Reshaping a nanobody against a Lysinibacillus peptidylprolyl isomerase

Target, a peptidylprolyl isomerase from Lysinibacillus: MKKLLFFMFFTVFLFTACHSSTLSITEIEVVPDKVQKAMDEKSTLQLLNVVDQDVSYIVFRSKGTVTVDLETQNNTITIKLDVTNEQDNAIKQHVYKLTLEPHHDTIDIQINGKSTSIDLVTGI

Starting nanobody: EVQLVESGGGLVQAGGSLRLSCAASGRTFSLGIMGWFRQAPGKERTFVARINLGPLMFYYADSVKGRFTISRDNAKNTVYLQMNSLKPEDTAIYYCAASDDDDSEGDFDYWGQGTQVTVSS

Co-folded model of the target and the binder:
Amino acid sequence: MKKLLFFMFFTVFLFTACHSSTLSITEIEVVPDKVQKAMDEKSTLQLLNVVDQDVSYIVFRSKGTVTVDLETQNNTITIKLDVTNEQDNAIKQHVYKLTLEPHHDTIDIQINGKSTSIDLVTGI
Amino acid sequence: EVQLVESGGGLVQAGGSLRLSCAASGRTFSLGIMGWFRQAPGKERTFVARINLGPLMFYYADSVKGRFTISRDNAKNTVYLQMNSLKPEDTAIYYCAASDDDDSEGDFDYWGQGTQVTVSS
């Protein structure tokens, strides 16, 4: 009678909760009160940085349909905004929540592939 | 050769709001740090808020966190201080300051003449 010494695989994955911030961008519908109070209605493009956190908000006002994507290179994060179907729409407000990794310290914003200056940077 | 001009000061009741502006002119293309200080009567000038552009960083004195908000218009080299929920202890002359240097811990090269903020109880 053979004794099978086959222990179940102990998948010892040490879940190292190394850091709580991962790079992400998401359009939000419910704007936090802190962000709402600091938004500038005249700016086409505003960046609001949450002081002492790896979170920023991007407010973009545009006609048409807007899609968003991220690219990274070294310490730079490029936020790519693509605007289509501009003919029929009133200007809409888009708010994006950006969560940064600690080593990313430069934000570039492109609209339709062209680097675009941020009109107003605000610390909240 | 850099000039800083503050505006927006005045008299306001406690709980009120004011927005200060500081326009930089002259050789402003290298200003990497702009901020606000204040001086109450008979006291030392103290830090209020600062914005650094490389890397983008925001700093506030503990006494103003949650009430004051610093912003910068990059095209105009203009910094703003939105002051909400003002208290009598916020009464001071508010000075704009700027530096070419991103390593300036209270070491600002350029100063405005100041704008008076008075908060009545």

Residues are numbered sequentially along each chain, not by an antibody scheme. The site comprises the target's Ser117 to Gly123 segment, the region around Asn49 and Val51, and a patch around Asp105. The nanobody meets it side-on: framework residues Ile70 and Arg72 pair backbone to backbone with target Gly123 and Val121, while the CDR2 loop packs alongside.

All structures are predicted, and the binding verdicts are computed from them rather than measured. Each mutant is built on, and compared with, the best design so far, called the template.

1. The swaps p.Ile51Leu, p.Leu56Phe and p.Phe58Leu fall in CDR2. Binder Ile51 grazes target Val121, binder Leu56 rests on it, and binder Phe58 covers target Asn49 and Val121 to Gly123. In prediction, this mutant looks like a large step backward. It finds no reliable pose, so contacts cannot explain the loss, although hydrophobicity alone seems insufficient here.

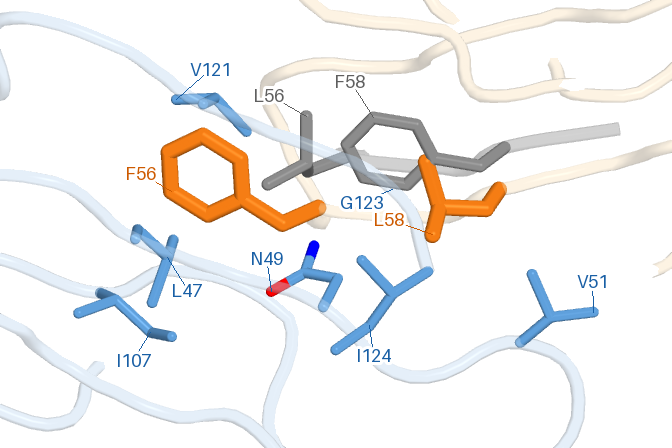
Binder swaps p.Phe58Leu and p.Leu56Phe near target Asn49, Val51 and Val121, with old side chains gray, new ones orange and target residues blue. These views use one predicted model apiece and draw its polar contacts as dashes; a bond that most other predictions lack is treated as absent in the text.

2. The swaps p.Gly32Ile, p.Met57Val and p.Glu105Asp alter one residue in each CDR, none in steady contact with the target. The predicted binding verdict is an improvement, and all three enter the template. The new residues also lack lasting contacts, leaving the gain unexplained.

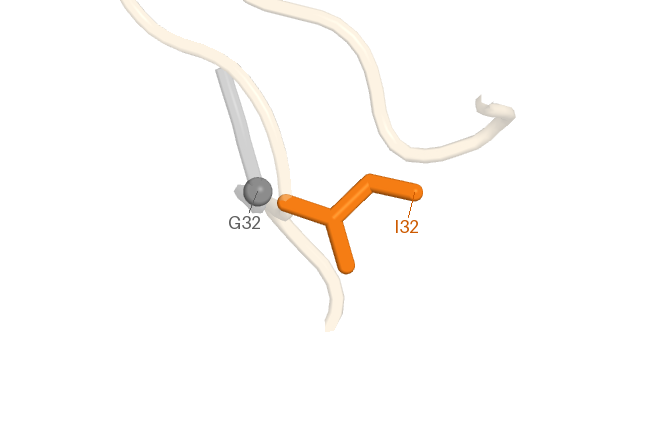
Binder swap p.Gly32Ile, with no target residue near enough to draw.

3. This mutant combines p.Pro55Tyr, p.Phe58Lys, p.Asp101Ser and p.Asp102Tyr. Binder Pro55 touches target Asp105, binder Phe58 spans target Asn49 and Val121 to Gly123, and the CDR3 aspartates hold no contact. Against the template, it loses heavily on predicted affinity. No dependable pose emerges; one possible cause is the cost of burying lysine's charge where a ring lay.

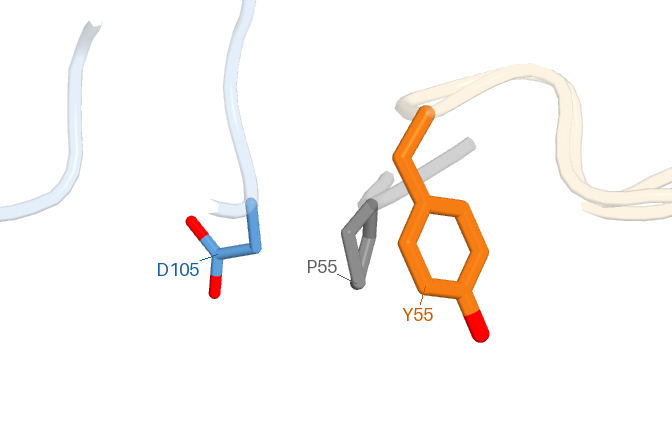
Binder swap p.Pro55Tyr, overlaid on the template's pose beside target Asp105.

4. Here p.Pro55Ile, p.Leu56Gly and p.Phe58Lys accompany p.Asp102Tyr. The old CDR2 residues together touch target Asn49, Asp105 and Val121 to Gly123. Computed against the template, the outcome is strongly negative for binding. The placement is uncertain, and stripping leucine to a flexible glycine may add to any cost of the lysine.

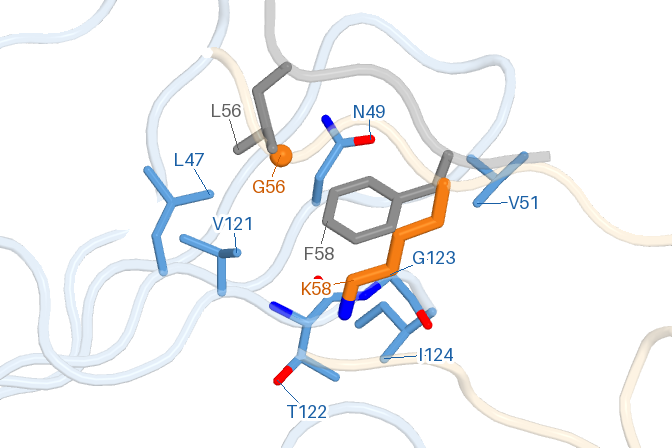
Binder swaps p.Phe58Lys and p.Leu56Gly, overlaid on the template's pose near target Leu47, Asn49 and Val121.

5. The swaps p.Pro55Ile, p.Phe58Lys, p.Asp102Tyr and p.Asp103Gly replace the proline on target Asp105, the ring beside target Asn49 and two noncontacting CDR3 aspartates. With the template as reference, the prediction is far worse. Again no clear pose forms, so keeping binder Leu56 does not rescue this combination.

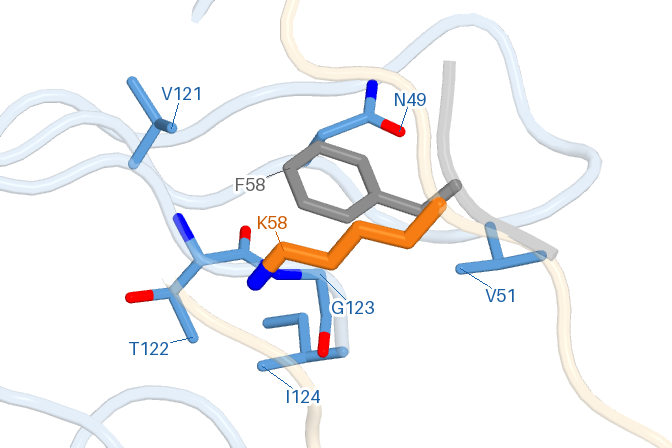
Binder swap p.Phe58Lys, overlaid on the template's pose near target Asn49, Val51 and Gly123.

6. Among the residues changed by p.Ile33Thr, p.Phe58Lys, p.Asp102Tyr and p.Asp103Tyr, only binder Phe58 holds contacts, with target Asn49 and Val121 to Gly123. The modelled mutant looks like a major setback and has no settled pose. Suspicion falls on the lysine, the only change at the interface, although its effect is not isolated.

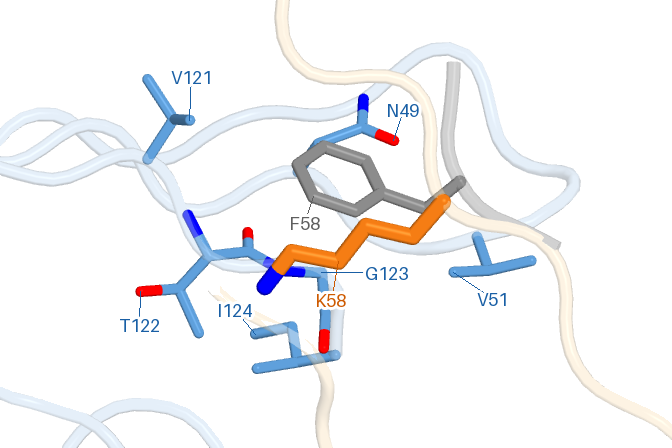
Binder swap p.Phe58Lys, overlaid on the template's pose beside target Val121 to Ile124.

7. The single swap p.Leu56His replaces the CDR2 leucine lying against target Val121. The computed verdict on binding is much worse. No trustworthy pose remains, suggesting that a flat, polar imidazole cannot stand in for leucine's branched hydrocarbon.

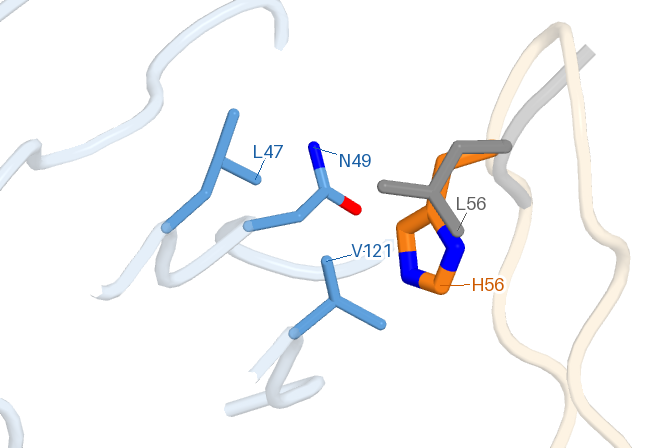
Binder swap p.Leu56His, overlaid on the template's pose near target Leu47, Asn49 and Val121.

8. On its own, p.Pro55Tyr replaces the proline touching target Asp105. Against the template, the mutant wins on predicted affinity and is carried forward. Binder Tyr55 packs against target Val121, and its backbone hydrogen-bonds to target Asn49. Nearby, binder Ile51 settles on target Val121, binder Gly54 pairs backbones with target Ile107, and binder Leu56 trades target Val121 for Leu100. Binder Ser71 loses target Leu120. Removing proline frees a backbone amide, which together with the new ring plausibly reseats the loop.

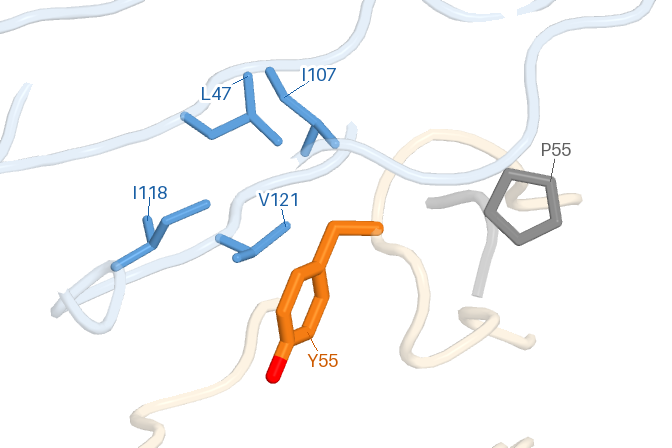
Binder swap p.Pro55Tyr, with the old binder overlaid on the new pose near target Leu47, Ile107, Ile118 and Val121.

9. The swaps p.Tyr55Ile, p.Leu56Gly and p.Phe58Lys replace the tyrosine on target Val121, the leucine on target Leu100 and His104 to Ile107, and the phenylalanine on target Asn49, Val51 and Gly123. The computed outcome is sharply negative for binding. No convincing pose survives, perhaps because so much CDR2 packing changes at once.

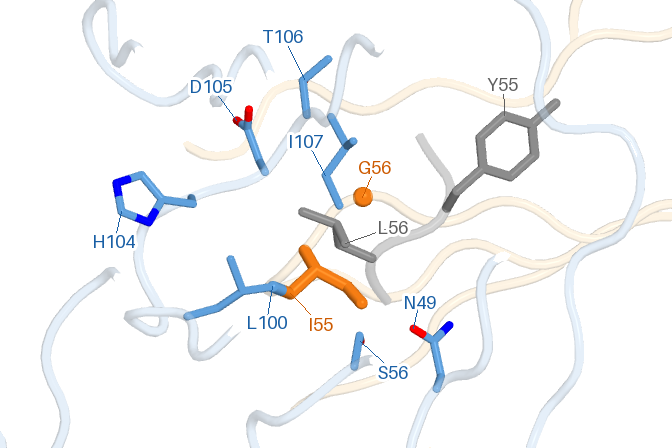
Binder swaps p.Leu56Gly and p.Tyr55Ile near target Asn49, Leu100 and His104 to Ile107.

10. This mutant carries p.Ile51Ala, p.Gly54Ser, p.Leu56Phe and p.Phe58Trp. The old residues meet, respectively, the target's Val121, Ile107 backbone, Leu100 patch and Asn49 region. Relative to the template, predicted binding is far worse. The pose is unresolved; the larger rings may crowd the site, but no swap can be singled out.

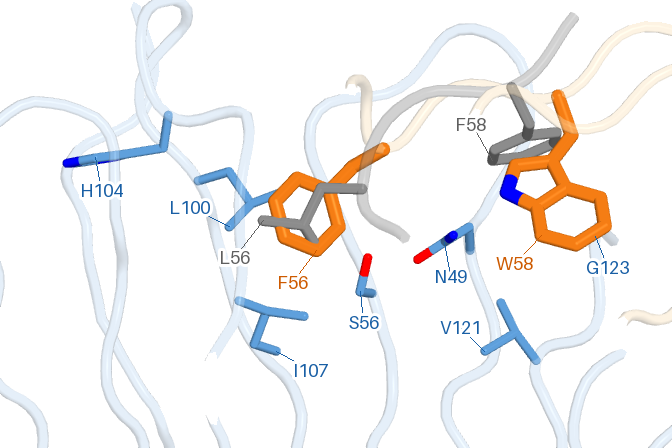
Binder swaps p.Leu56Phe and p.Phe58Trp near target Asn49, Leu100, Ile107 and Gly123.

11. The CDR1 swaps p.Leu31Ser and p.Ile33Ser join p.Phe58Lys and p.Asp102Tyr. Only the phenylalanine has steady partners, target Asn49, Val51 and Gly123. In prediction, the mutant looks like a long step backward. Like the earlier mutants with binder Lys58, it lacks a reliable pose, consistent with a poorly tolerated charge.

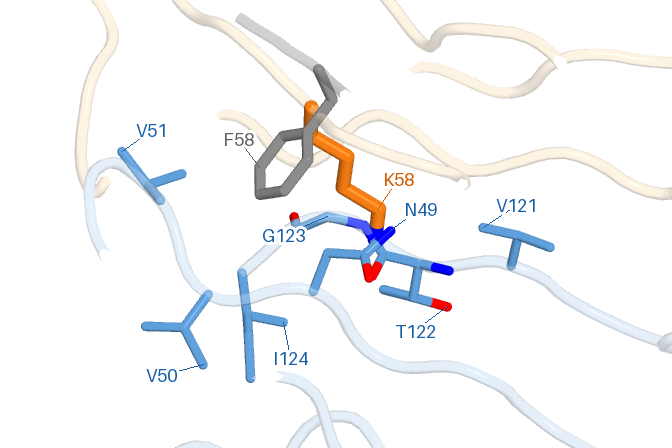
Binder swap p.Phe58Lys, overlaid on the template's pose near target Asn49, Val50 and Val51.

12. The swaps p.Ile51Leu, p.Gly54Arg, p.Leu56Arg and p.Phe58Leu alter the partners of the target's Val121, Ile107, Leu100 patch and Asn49 region. Against the template, the mutant loses badly on expected affinity. Binder Arg56 forms a salt bridge with target Asp54 and hydrogen bonds to the target backbone, while binder Leu58 keeps the phenylalanine's partners. However, binder Leu51 only brushes target Val121, binder Arg54 lacks the bond to target Ile107, and binder Val57 and Tyr60 lose packing on target Asp105 and Gly123, respectively. The new polar contacts apparently cannot repay the looser fit.

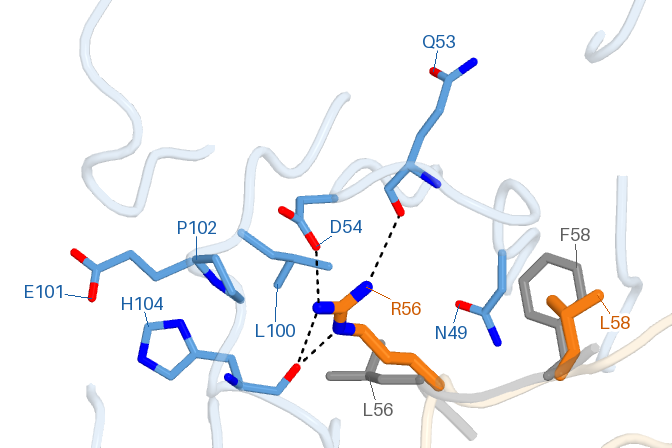
Binder swaps p.Leu56Arg and p.Phe58Leu near target Asn49, Gln53, Asp54 and His104.

13. The lone swap p.Tyr55Ile replaces the residue that touches target Val121 and bonds to target Asn49. Computed against the template, the result is strongly negative for binding. No firm pose appears. Isoleucine has a backbone amide too, so tyrosine's advantage probably also involves its ring, or else branching close to the backbone distorts the loop.

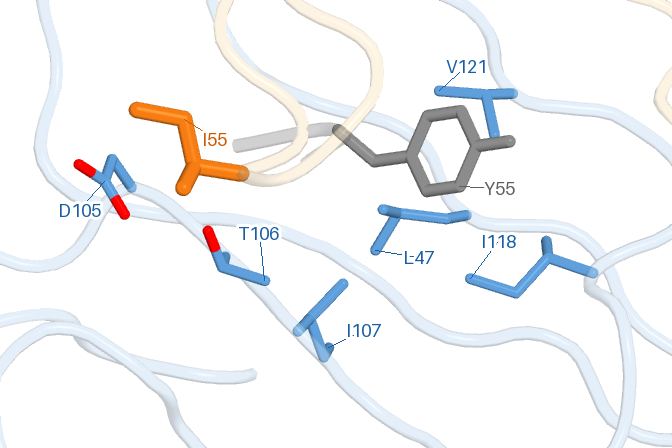
Binder swap p.Tyr55Ile, overlaid on the template's pose near target Leu47, Ile107 and Val121.

14. This mutant combines p.Thr28Asp, p.Met34Thr, p.Phe58Ser and p.Asp100Glu. Of the old residues, only the phenylalanine holds contacts, with target Asn49, Val51 and Gly123. The predicted binding is better than the template's, and all four swaps are kept. Binder Ser58 hydrogen-bonds to target Asn49 through both side chain and backbone. Binder Asn52 and Leu56 gain bonds to the backbone of target Asp105, and the leucine also reaches target Leu47. A small hydroxyl-bearing residue may let the loop sit closer, though the other swaps could contribute.

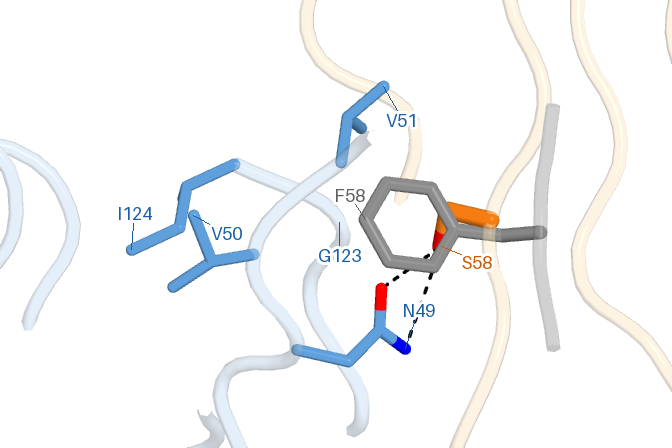
Binder swap p.Phe58Ser near target Asn49, Val51 and Gly123.

15. The swap p.Val57Phe enlarges a CDR2 residue that now rests on target Asp105. With the template as reference, predicted binding is about equivalent, so valine stays. The ring adds contact with target Leu100, but binder Leu56 loses target Leu47, His104 and its backbone bond to target Asp105. Gain and loss seem to cancel.

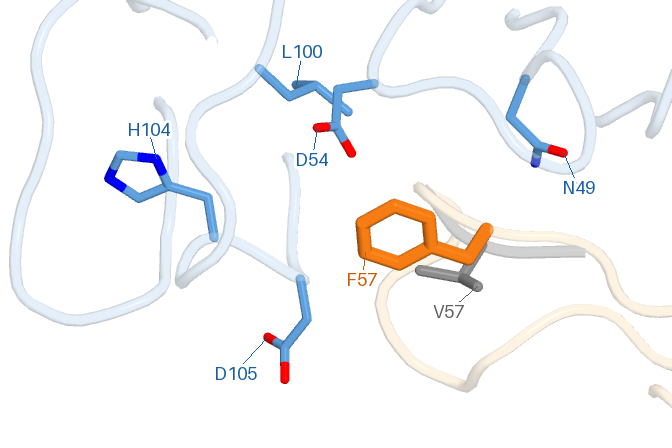
Binder swap p.Val57Phe near target Leu100, His104 and Asp105.

The best design overall is mutant 14, predicted to bind far better than the start and with a confidently modelled interface. It carries p.Thr28Asp, p.Gly32Ile, p.Met34Thr, p.Pro55Tyr, p.Met57Val, p.Phe58Ser, p.Asp100Glu and p.Glu105Asp.

Final nanobody: EVQLVESGGGLVQAGGSLRLSCAASGRDFSLIITGWFRQAPGKERTFVARINLGYLVSYYADSVKGRFTISRDNAKNTVYLQMNSLKPEDTAIYYCAASEDDDSDGDFDYWGQGTQVTVSS

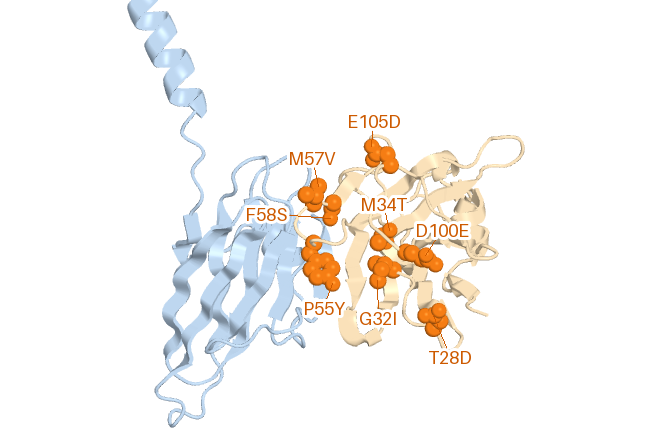
The whole final complex, with the target pale blue, the binder pale orange and side chains that differ from the start as orange spheres.

For this target, the predictions favor an interface carried by CDR2 and the adjoining framework. Binder Ile70, Arg72 and Asn74 pair with the backbone of target Gly123, Val121 and Asp119, supported by binder Tyr60 on target Val51 and a salt bridge from binder Lys65 to target Asp52.

Within the binder's CDR2, the clearest preferences are an aromatic tyrosine at 55, against target Val121, and an aliphatic leucine at 56, among target Leu47, Leu100 and Ile107. Combined swaps more tentatively support isoleucine at 51, glycine at 54 and a small hydrogen-bonding serine at 58, while valine suffices at 57. The predictions argue against isoleucine at 55 and histidine at 56 and, less directly, against lysine at 58 or trading the loop's close fit for extra bulk or charged contacts.